# Substitutions in a minibinder against Cas2

A tyrosine stands among the aliphatic side chains on the strands of the CRISPR-associated endoribonuclease Cas2, the target of this 93-residue minibinder. All structures and binding changes here are computed predictions, not measurements.

Target sequence: MYIILVYDIQVERVAKVCKYLRQHLNWIQNSVFEGQLTKAQFARVKSGLAALTDPEKDSIIIYQLRDARWMNKEVMGVDKNPATNLL

Starting binder: NKLEIYKKMLKLISDFRKDFAGVKNKKKLDEGATITEIVVKYVYENLDEEDILSGIKIAEHLKQMLTSSYPKHADKIKKFFDEIIALFRALLQ

Structure prediction before any mutation:
Amino acid sequence: MYIILVYDIQVERVAKVCKYLRQHLNWIQNSVFEGQLTKAQFARVKSGLAALTDPEKDSIIIYQLRDARWMNKEVMGVDKNPATNLL
Amino acid sequence: NKLEIYKKMLKLISDFRKDFAGVKNKKKLDEGATITEIVVKYVYENLDEEDILSGIKIAEHLKQMLTSSYPKHADKIKKFFDEIIALFRALLQ
Repeated sequence: MYIILVYDIQVERVAKVCKYLRQHLNWIQNSVFEGQLTKAQFARVKSGLAALTDPEKDSIIIYQLRDARWMNKEVMGVDKNPATNLL
Repeated sequence: NKLEIYKKMLKLISDFRKDFAGVKNKKKLDEGATITEIVVKYVYENLDEEDILSGIKIAEHLKQMLTSSYPKHADKIKKFFDEIIALFRALLQ
């Protein structure tokens, strides 16, 4: 699966999140990462992000390609843009 | 015809970046342009209906997110993403 990940992480945690994501994905700019992952690799990335983030304050948006039948967005933490979930 | 649609999308993205080059706190606008470019390139490489539909959904989400974050620029943001979405729909035909 091909994923695009964008985050909005509190300053006290952002450096660790960025360092973690650089181990698994290609950093593009600012808070944007992308890459081709297996299902197992993606599950590992999500598990690691959950351990490094605060679901009450942090937001991670994950766009997935190659699965148009399912919703192509996953949100970890605060969903700051919930209105688009109805597409 | 599909190559021309692709080139139009890349041109729109380039123009979008230029339109907001002087905007304060343009981080999310820059990220939106970058995500759109990644999606457009990915969709063109595969030209698969599922990938095109995914591109439309991502563009619609980016439109909503960026208009909320930049209300002073909402009309330009909406115009850009509506044009991108229309070009994605043209690829379906």

That tyrosine, target Tyr63, meets Ile58 and His61 of the binder's helix 3. Helix 2 lays Ile35 and Ile38 across the neighbouring hydrophobic surface, between target Asn30 and Ser31 at one end and target Arg66 at the other. Residues belong to the binder unless marked as the target's. Each variant is made from the template, the best design so far.

Variant 1. Once K27Q+D51L is made, the binder is predicted to grip about as tightly as the starting design, which remains the template. Gln27 gives up the lysine's hydrogen bond to target Ser31, while Leu51 rests against target Leu65 and Arg66, which the aspartate only grazes. The effects may cancel, or both may be small.

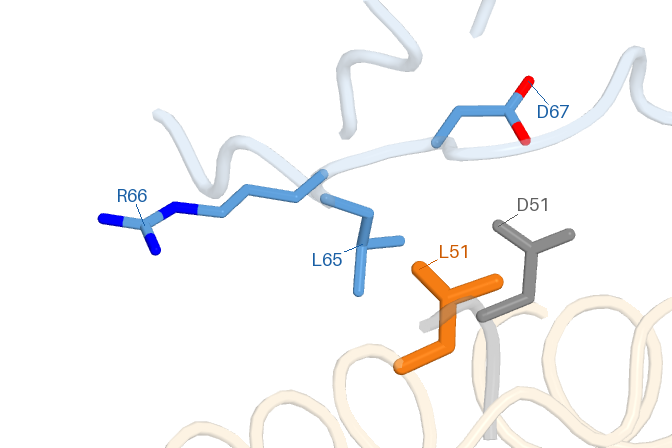
D51L beside target Leu65, Arg66 and Asp67, with the old side chain gray, the new one orange and target residues blue. In every panel, a dashed line is a polar contact in that particular model; the discussion ignores those that don't recur across predictions.

Variant 2. Following E31Y+I38V, the binder is expected to bind less tightly. Tyr31 reaches target Val6 but abandons the glutamate's contacts with target Asn30 and Val32 and its hydrogen bond to the target Ser31 backbone. Val38 keeps the isoleucine's partners, so position 31 seems the likelier cause.

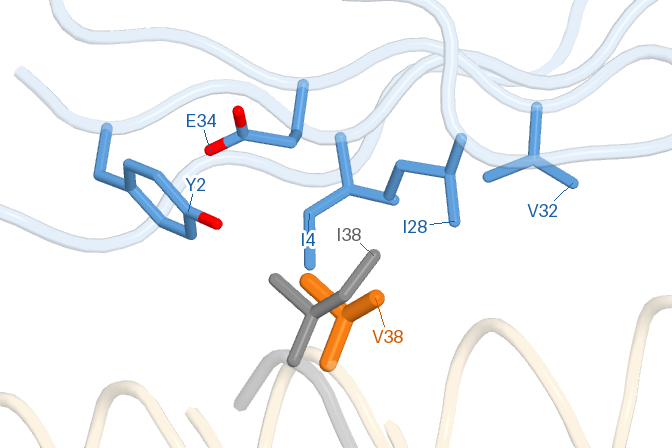
I38V among target Tyr2, Ile4 and Ile28.

Variant 3. Owing to Y6R+T34A+L62Q, the modelled complex strengthens, and this becomes the template. Where leucine only brushes target Tyr63, the Gln62 amide forms a hydrogen bond. Ala34 still touches target Gln29 without threonine's hydrogen bond, and position 6 has no lasting target contact. The new bond is a plausible explanation, though it is not tested alone.

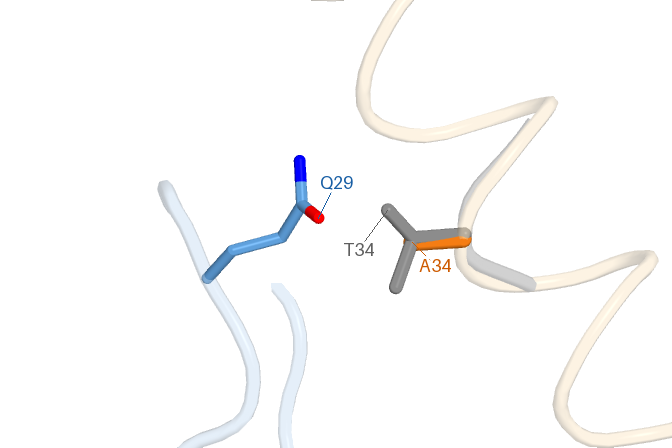
T34A beside target Gln29.

Variant 4. The A34T+E45K variant is predicted to associate as readily as the template, and is not kept. Thr34 restores the hydrogen bond to target Gln29, while position 45 stays off the interface. That bond therefore appears to add little.

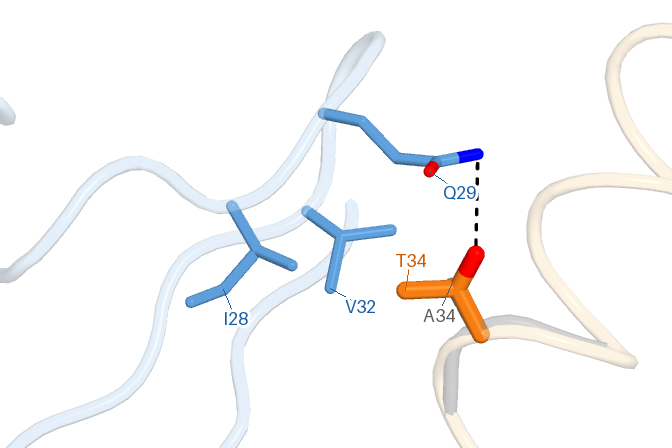
A34T near target Ile28, Gln29 and Val32.

Variant 5. With R6A+E31F in place, the computed grip is far looser. Phe31 lies against target Val6, Ser31 and Val32, but its ring cannot replace glutamate's hydrogen bonds to that serine. The binder shifts, and Ile35 leaves target Ile4 and Val32. Position 6 still makes no steady contact, which again points toward position 31.

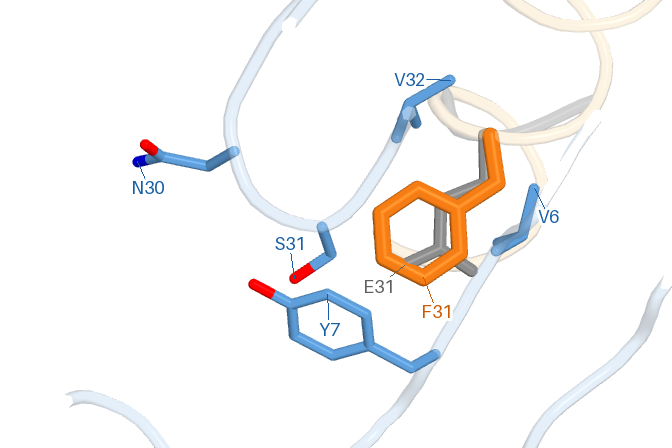
E31F near target Val6, Ser31 and Val32.

Variant 6. After E45Q+H61R, predicted binding is less tight. His61 fits against target Ile61 and hydrogen-bonds to target Tyr63; in a shifted pose, Arg61 merely leans on the tyrosine. With position 45 still out of contact, the compact histidine ring seems to be what is missed.

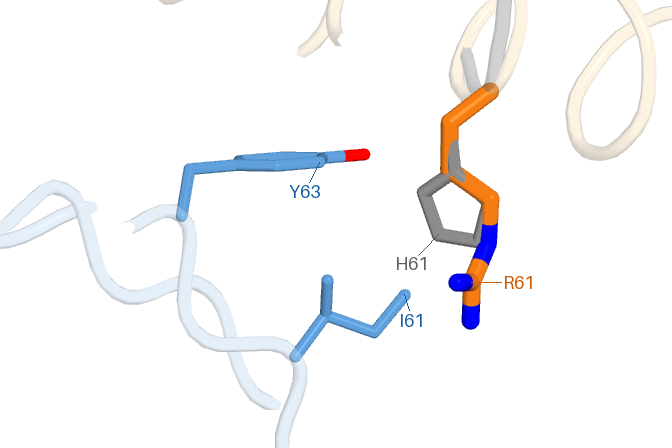
H61R beside target Ile61 and Tyr63.

Variant 7. Y42I+D51I+H61W greatly weakens the modelled complex. Bulky Trp61 reaches target Asn72 and Lys73 but lacks histidine's hydrogen bond to target Tyr63. Ile51 forfeits a salt bridge to target Arg66, while Ile42 retains the tyrosine's partners. Lys27 and Glu31 also lose hydrogen bonds to target Ser31, and no single substitution can be blamed.

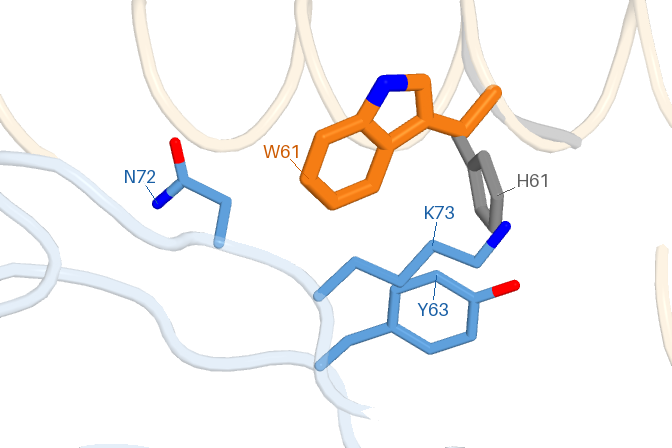
H61W with target Tyr63, Asn72 and Lys73.

Variant 8. The I35T+D51E variant is expected to associate less readily than the template. Ile35 spans target Ile4, Val6, Val32 and Tyr63, whereas the smaller, polar threonine keeps only the tyrosine. Glu51 preserves aspartate's charge but not its salt bridge to target Arg66. Either loss could contribute.

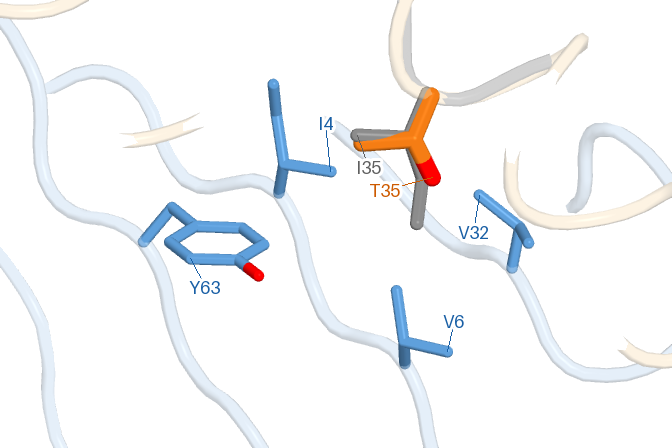
I35T among target Ile4, Val6, Val32 and Tyr63.

Variant 9. Once I35R+Y42W+D51L is made, the predicted grip loosens drastically. The binder cannot be placed reliably, so its new contacts are unknown. One reasonable guess is that charged Arg35 is poorly tolerated on the hydrophobic patch that isoleucine covers.

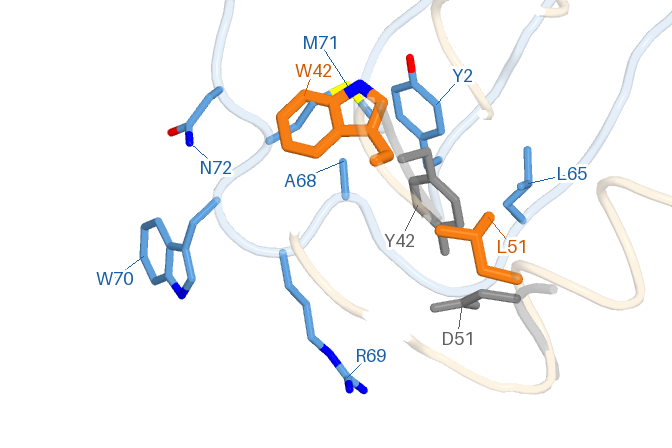
Y42W+D51L laid onto the template's pose, near target Tyr2, Leu65 and Met71.

Variant 10. Following K28H+D51S, the binder is predicted to bind about as tightly as the template, which stays unchanged. Salt bridges from Lys28 to target Asp8 and from Asp51 to target Arg66 disappear, while Ile58 gains contact with target Met71. These bridges seem dispensable here, which casts suspicion on Thr35 in variant 8.

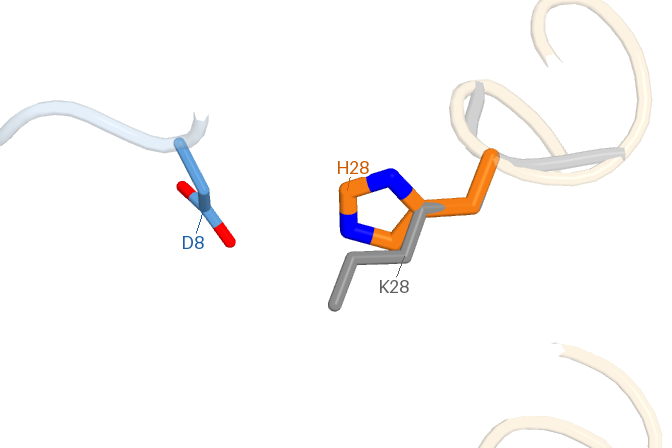
K28H beside target Asp8.

Variant 11. Owing to K57R+M65R, the computed complex strengthens, and both arginines are carried forward. Position 65 moves from target Ile61 to target Val6, which Glu31 also reaches as the binder resettles. Position 57 has no steady contact before or after. These contacts do not readily explain the gain.

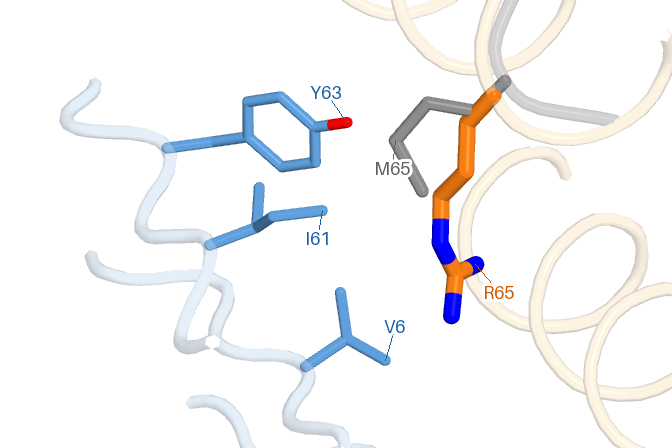
M65R near target Val6, Ile61 and Tyr63.

Variant 12. The I35H+I58Q variant is predicted to associate far less readily, and no dependable arrangement emerges. In the template, Ile35 covers target Ile4, Val6 and Val32, and Ile58 covers target Tyr63 and Leu65. Making both polar probably undermines the hydrophobic centre of the interface.

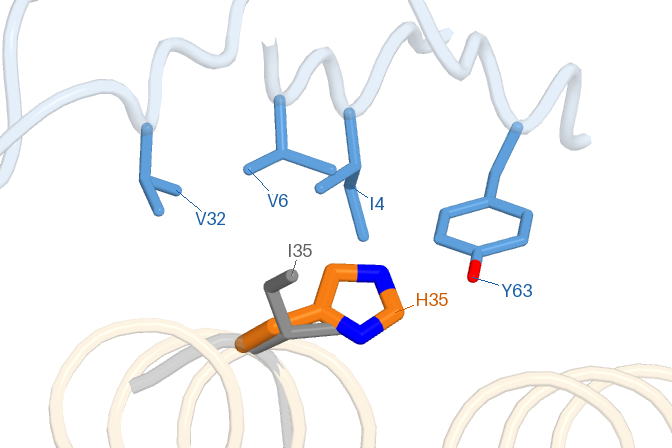
I35H laid onto the template's pose, among target Ile4, Val6, Val32 and Tyr63.

Variant 13. With N46Q+I58L, the expected grip is much looser. Gln46 gains a hydrogen bond to target Arg66, and Leu58 stays on target Tyr63 but exchanges target Leu65 for Met71. The binder moves, parting Lys28 from target Asp8 and breaking Tyr42's bond to the target Arg66 backbone. Even conservative substitutions can apparently disturb the wider fit.

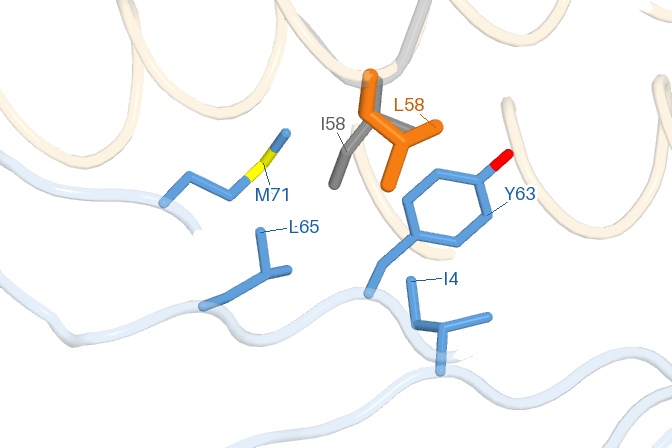
I58L near target Tyr63, Leu65 and Met71.

Variant 14. After D30G+E45S, computed binding is less tight. Asp30 only skims the target, whereas the Gly30 backbone hydrogen-bonds to target Gln29. Ser45 grazes target Arg66, which gains a bond to Tyr42 but loses salt bridges to Asp48 and Glu50. Those losses may matter, as may glycine's tendency to destabilize helices.

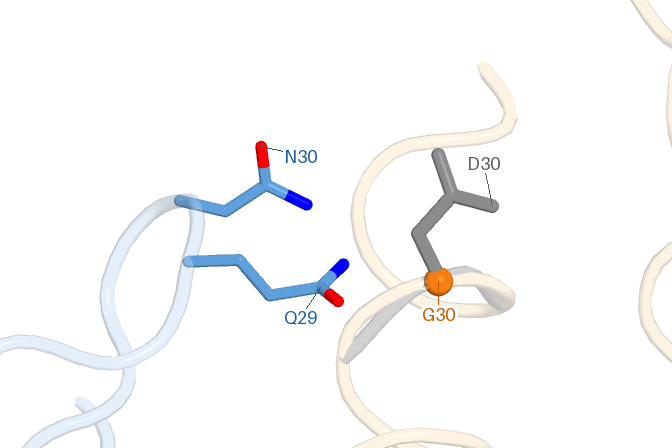
D30G beside target Gln29 and Asn30.

Variant 15. I35M+E50R sharply weakens the modelled complex. Met35 keeps isoleucine's partners, but Arg50 replaces a salt bridge to target Arg66 with neighbouring positive charges, and the pose changes. Repulsion is the natural inference, although methionine's different shape may contribute.

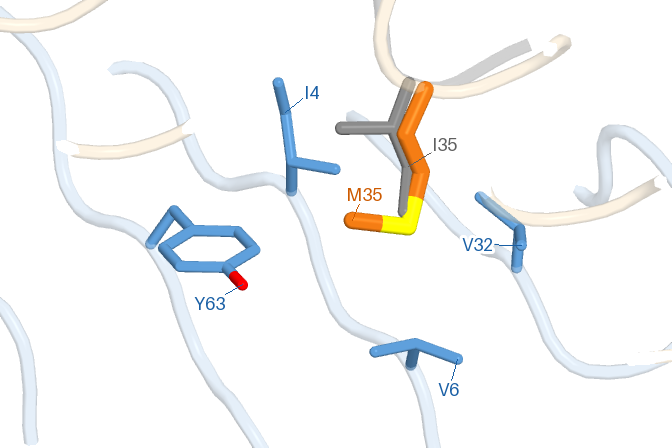
I35M among target Ile4, Val6, Val32 and Tyr63.

Variant 16. The E31R+S54A variant is expected to associate less readily. Arg31 still hydrogen-bonds to target Ser31, but the binder shifts, so Lys27 leaves target Asn30 and Ser31 and Lys28 loses its bridge to target Asp8. Position 54 hardly meets target Leu65 in either form. Another positive charge may sit poorly beside those lysines.

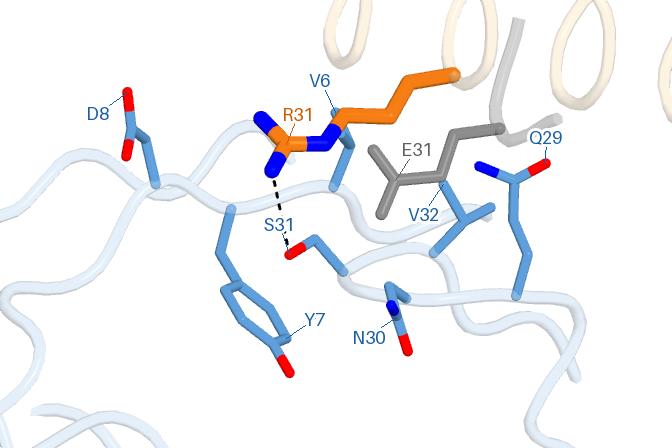
E31R near target Val6, Asp8, Ser31 and Val32.

Variant 17. Once K28R+I35V is made, the binder is predicted to grip more tightly, and it becomes the template. Arg28 preserves the bridge to target Asp8 despite nearby target Lys80. The smaller, still hydrophobic Val35 moves from target Ile4, Val6 and Val32 to target Tyr63. In the new pose, Lys27 also pairs with target Asp8 and hydrogen-bonds to the target Tyr7 backbone. This reseating may explain the gain, but neither substitution can take sole credit.

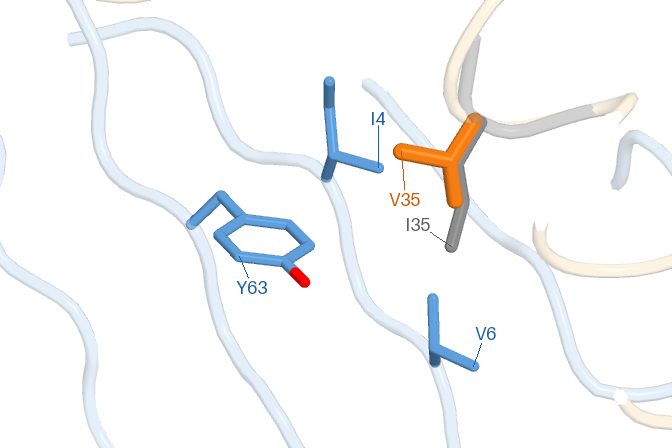
I35V near target Ile4, Val6 and Tyr63.

Variant 18. Following D30V+Q64F, predicted binding is less tight. Phe64 loses the glutamine's contact with target Thr84, while Val30, like the aspartate, scarcely reaches target Gln29. Glu31 also loses its hydrogen bond to target Ser31. Both hydrophobic replacements seem to find little surface to cover.

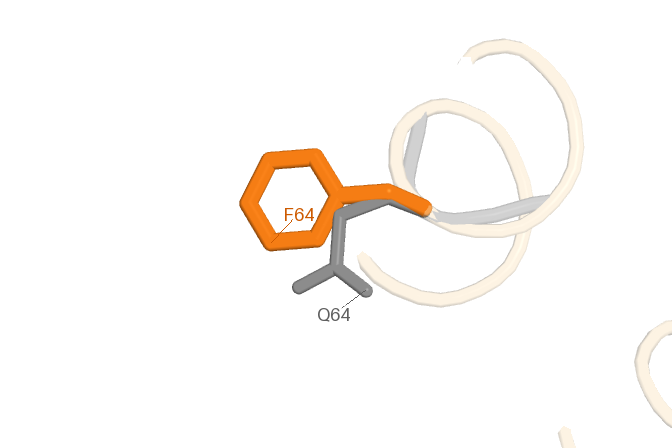
Q64F, with no target residue close enough to draw.

The best design is variant 17, which carries Y6R+K28R+T34A+I35V+K57R+L62Q+M65R. It is predicted to bind far better than the starting design, with a confidently modelled interface.

Final binder: NKLEIRKKMLKLISDFRKDFAGVKNKKRLDEGAAVTEIVVKYVYENLDEEDILSGIRIAEHQKQRLTSSYPKHADKIKKFFDEIIALFRALLQ

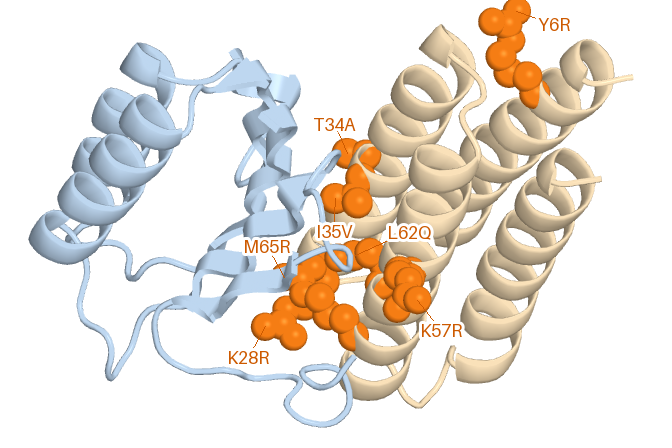
The whole final complex, with the target pale blue, the binder pale orange and side chains that differ from the start as orange spheres.

Against this target, the predictions favor a hydrophobic centre with polar edges. The centre uses branched aliphatic side chains: Val35 and Ile58 on target Tyr63, and Ile38 over target Tyr2, Ile4 and Ile28, with aromatic Tyr42 alongside on target Tyr2 and Leu65. His61 and Gln62 give target Tyr63 hydrogen-bonding partners.

At one edge, the favored design offers basic Lys27, Arg28 and Arg65 to target Asp8, and keeps Glu31 bonded to target Ser31. At the other, acidic Asp48 and Asp51 meet target Arg66, although an individual salt bridge can be expendable.

The predictions disfavor polar or charged residues at 35, aromatics or arginine at 31, larger replacements for His61, replacing Ile58, and a positive charge at 50 facing target Arg66. Each of these lessons is an inference, because the substitutions are tested only in combination.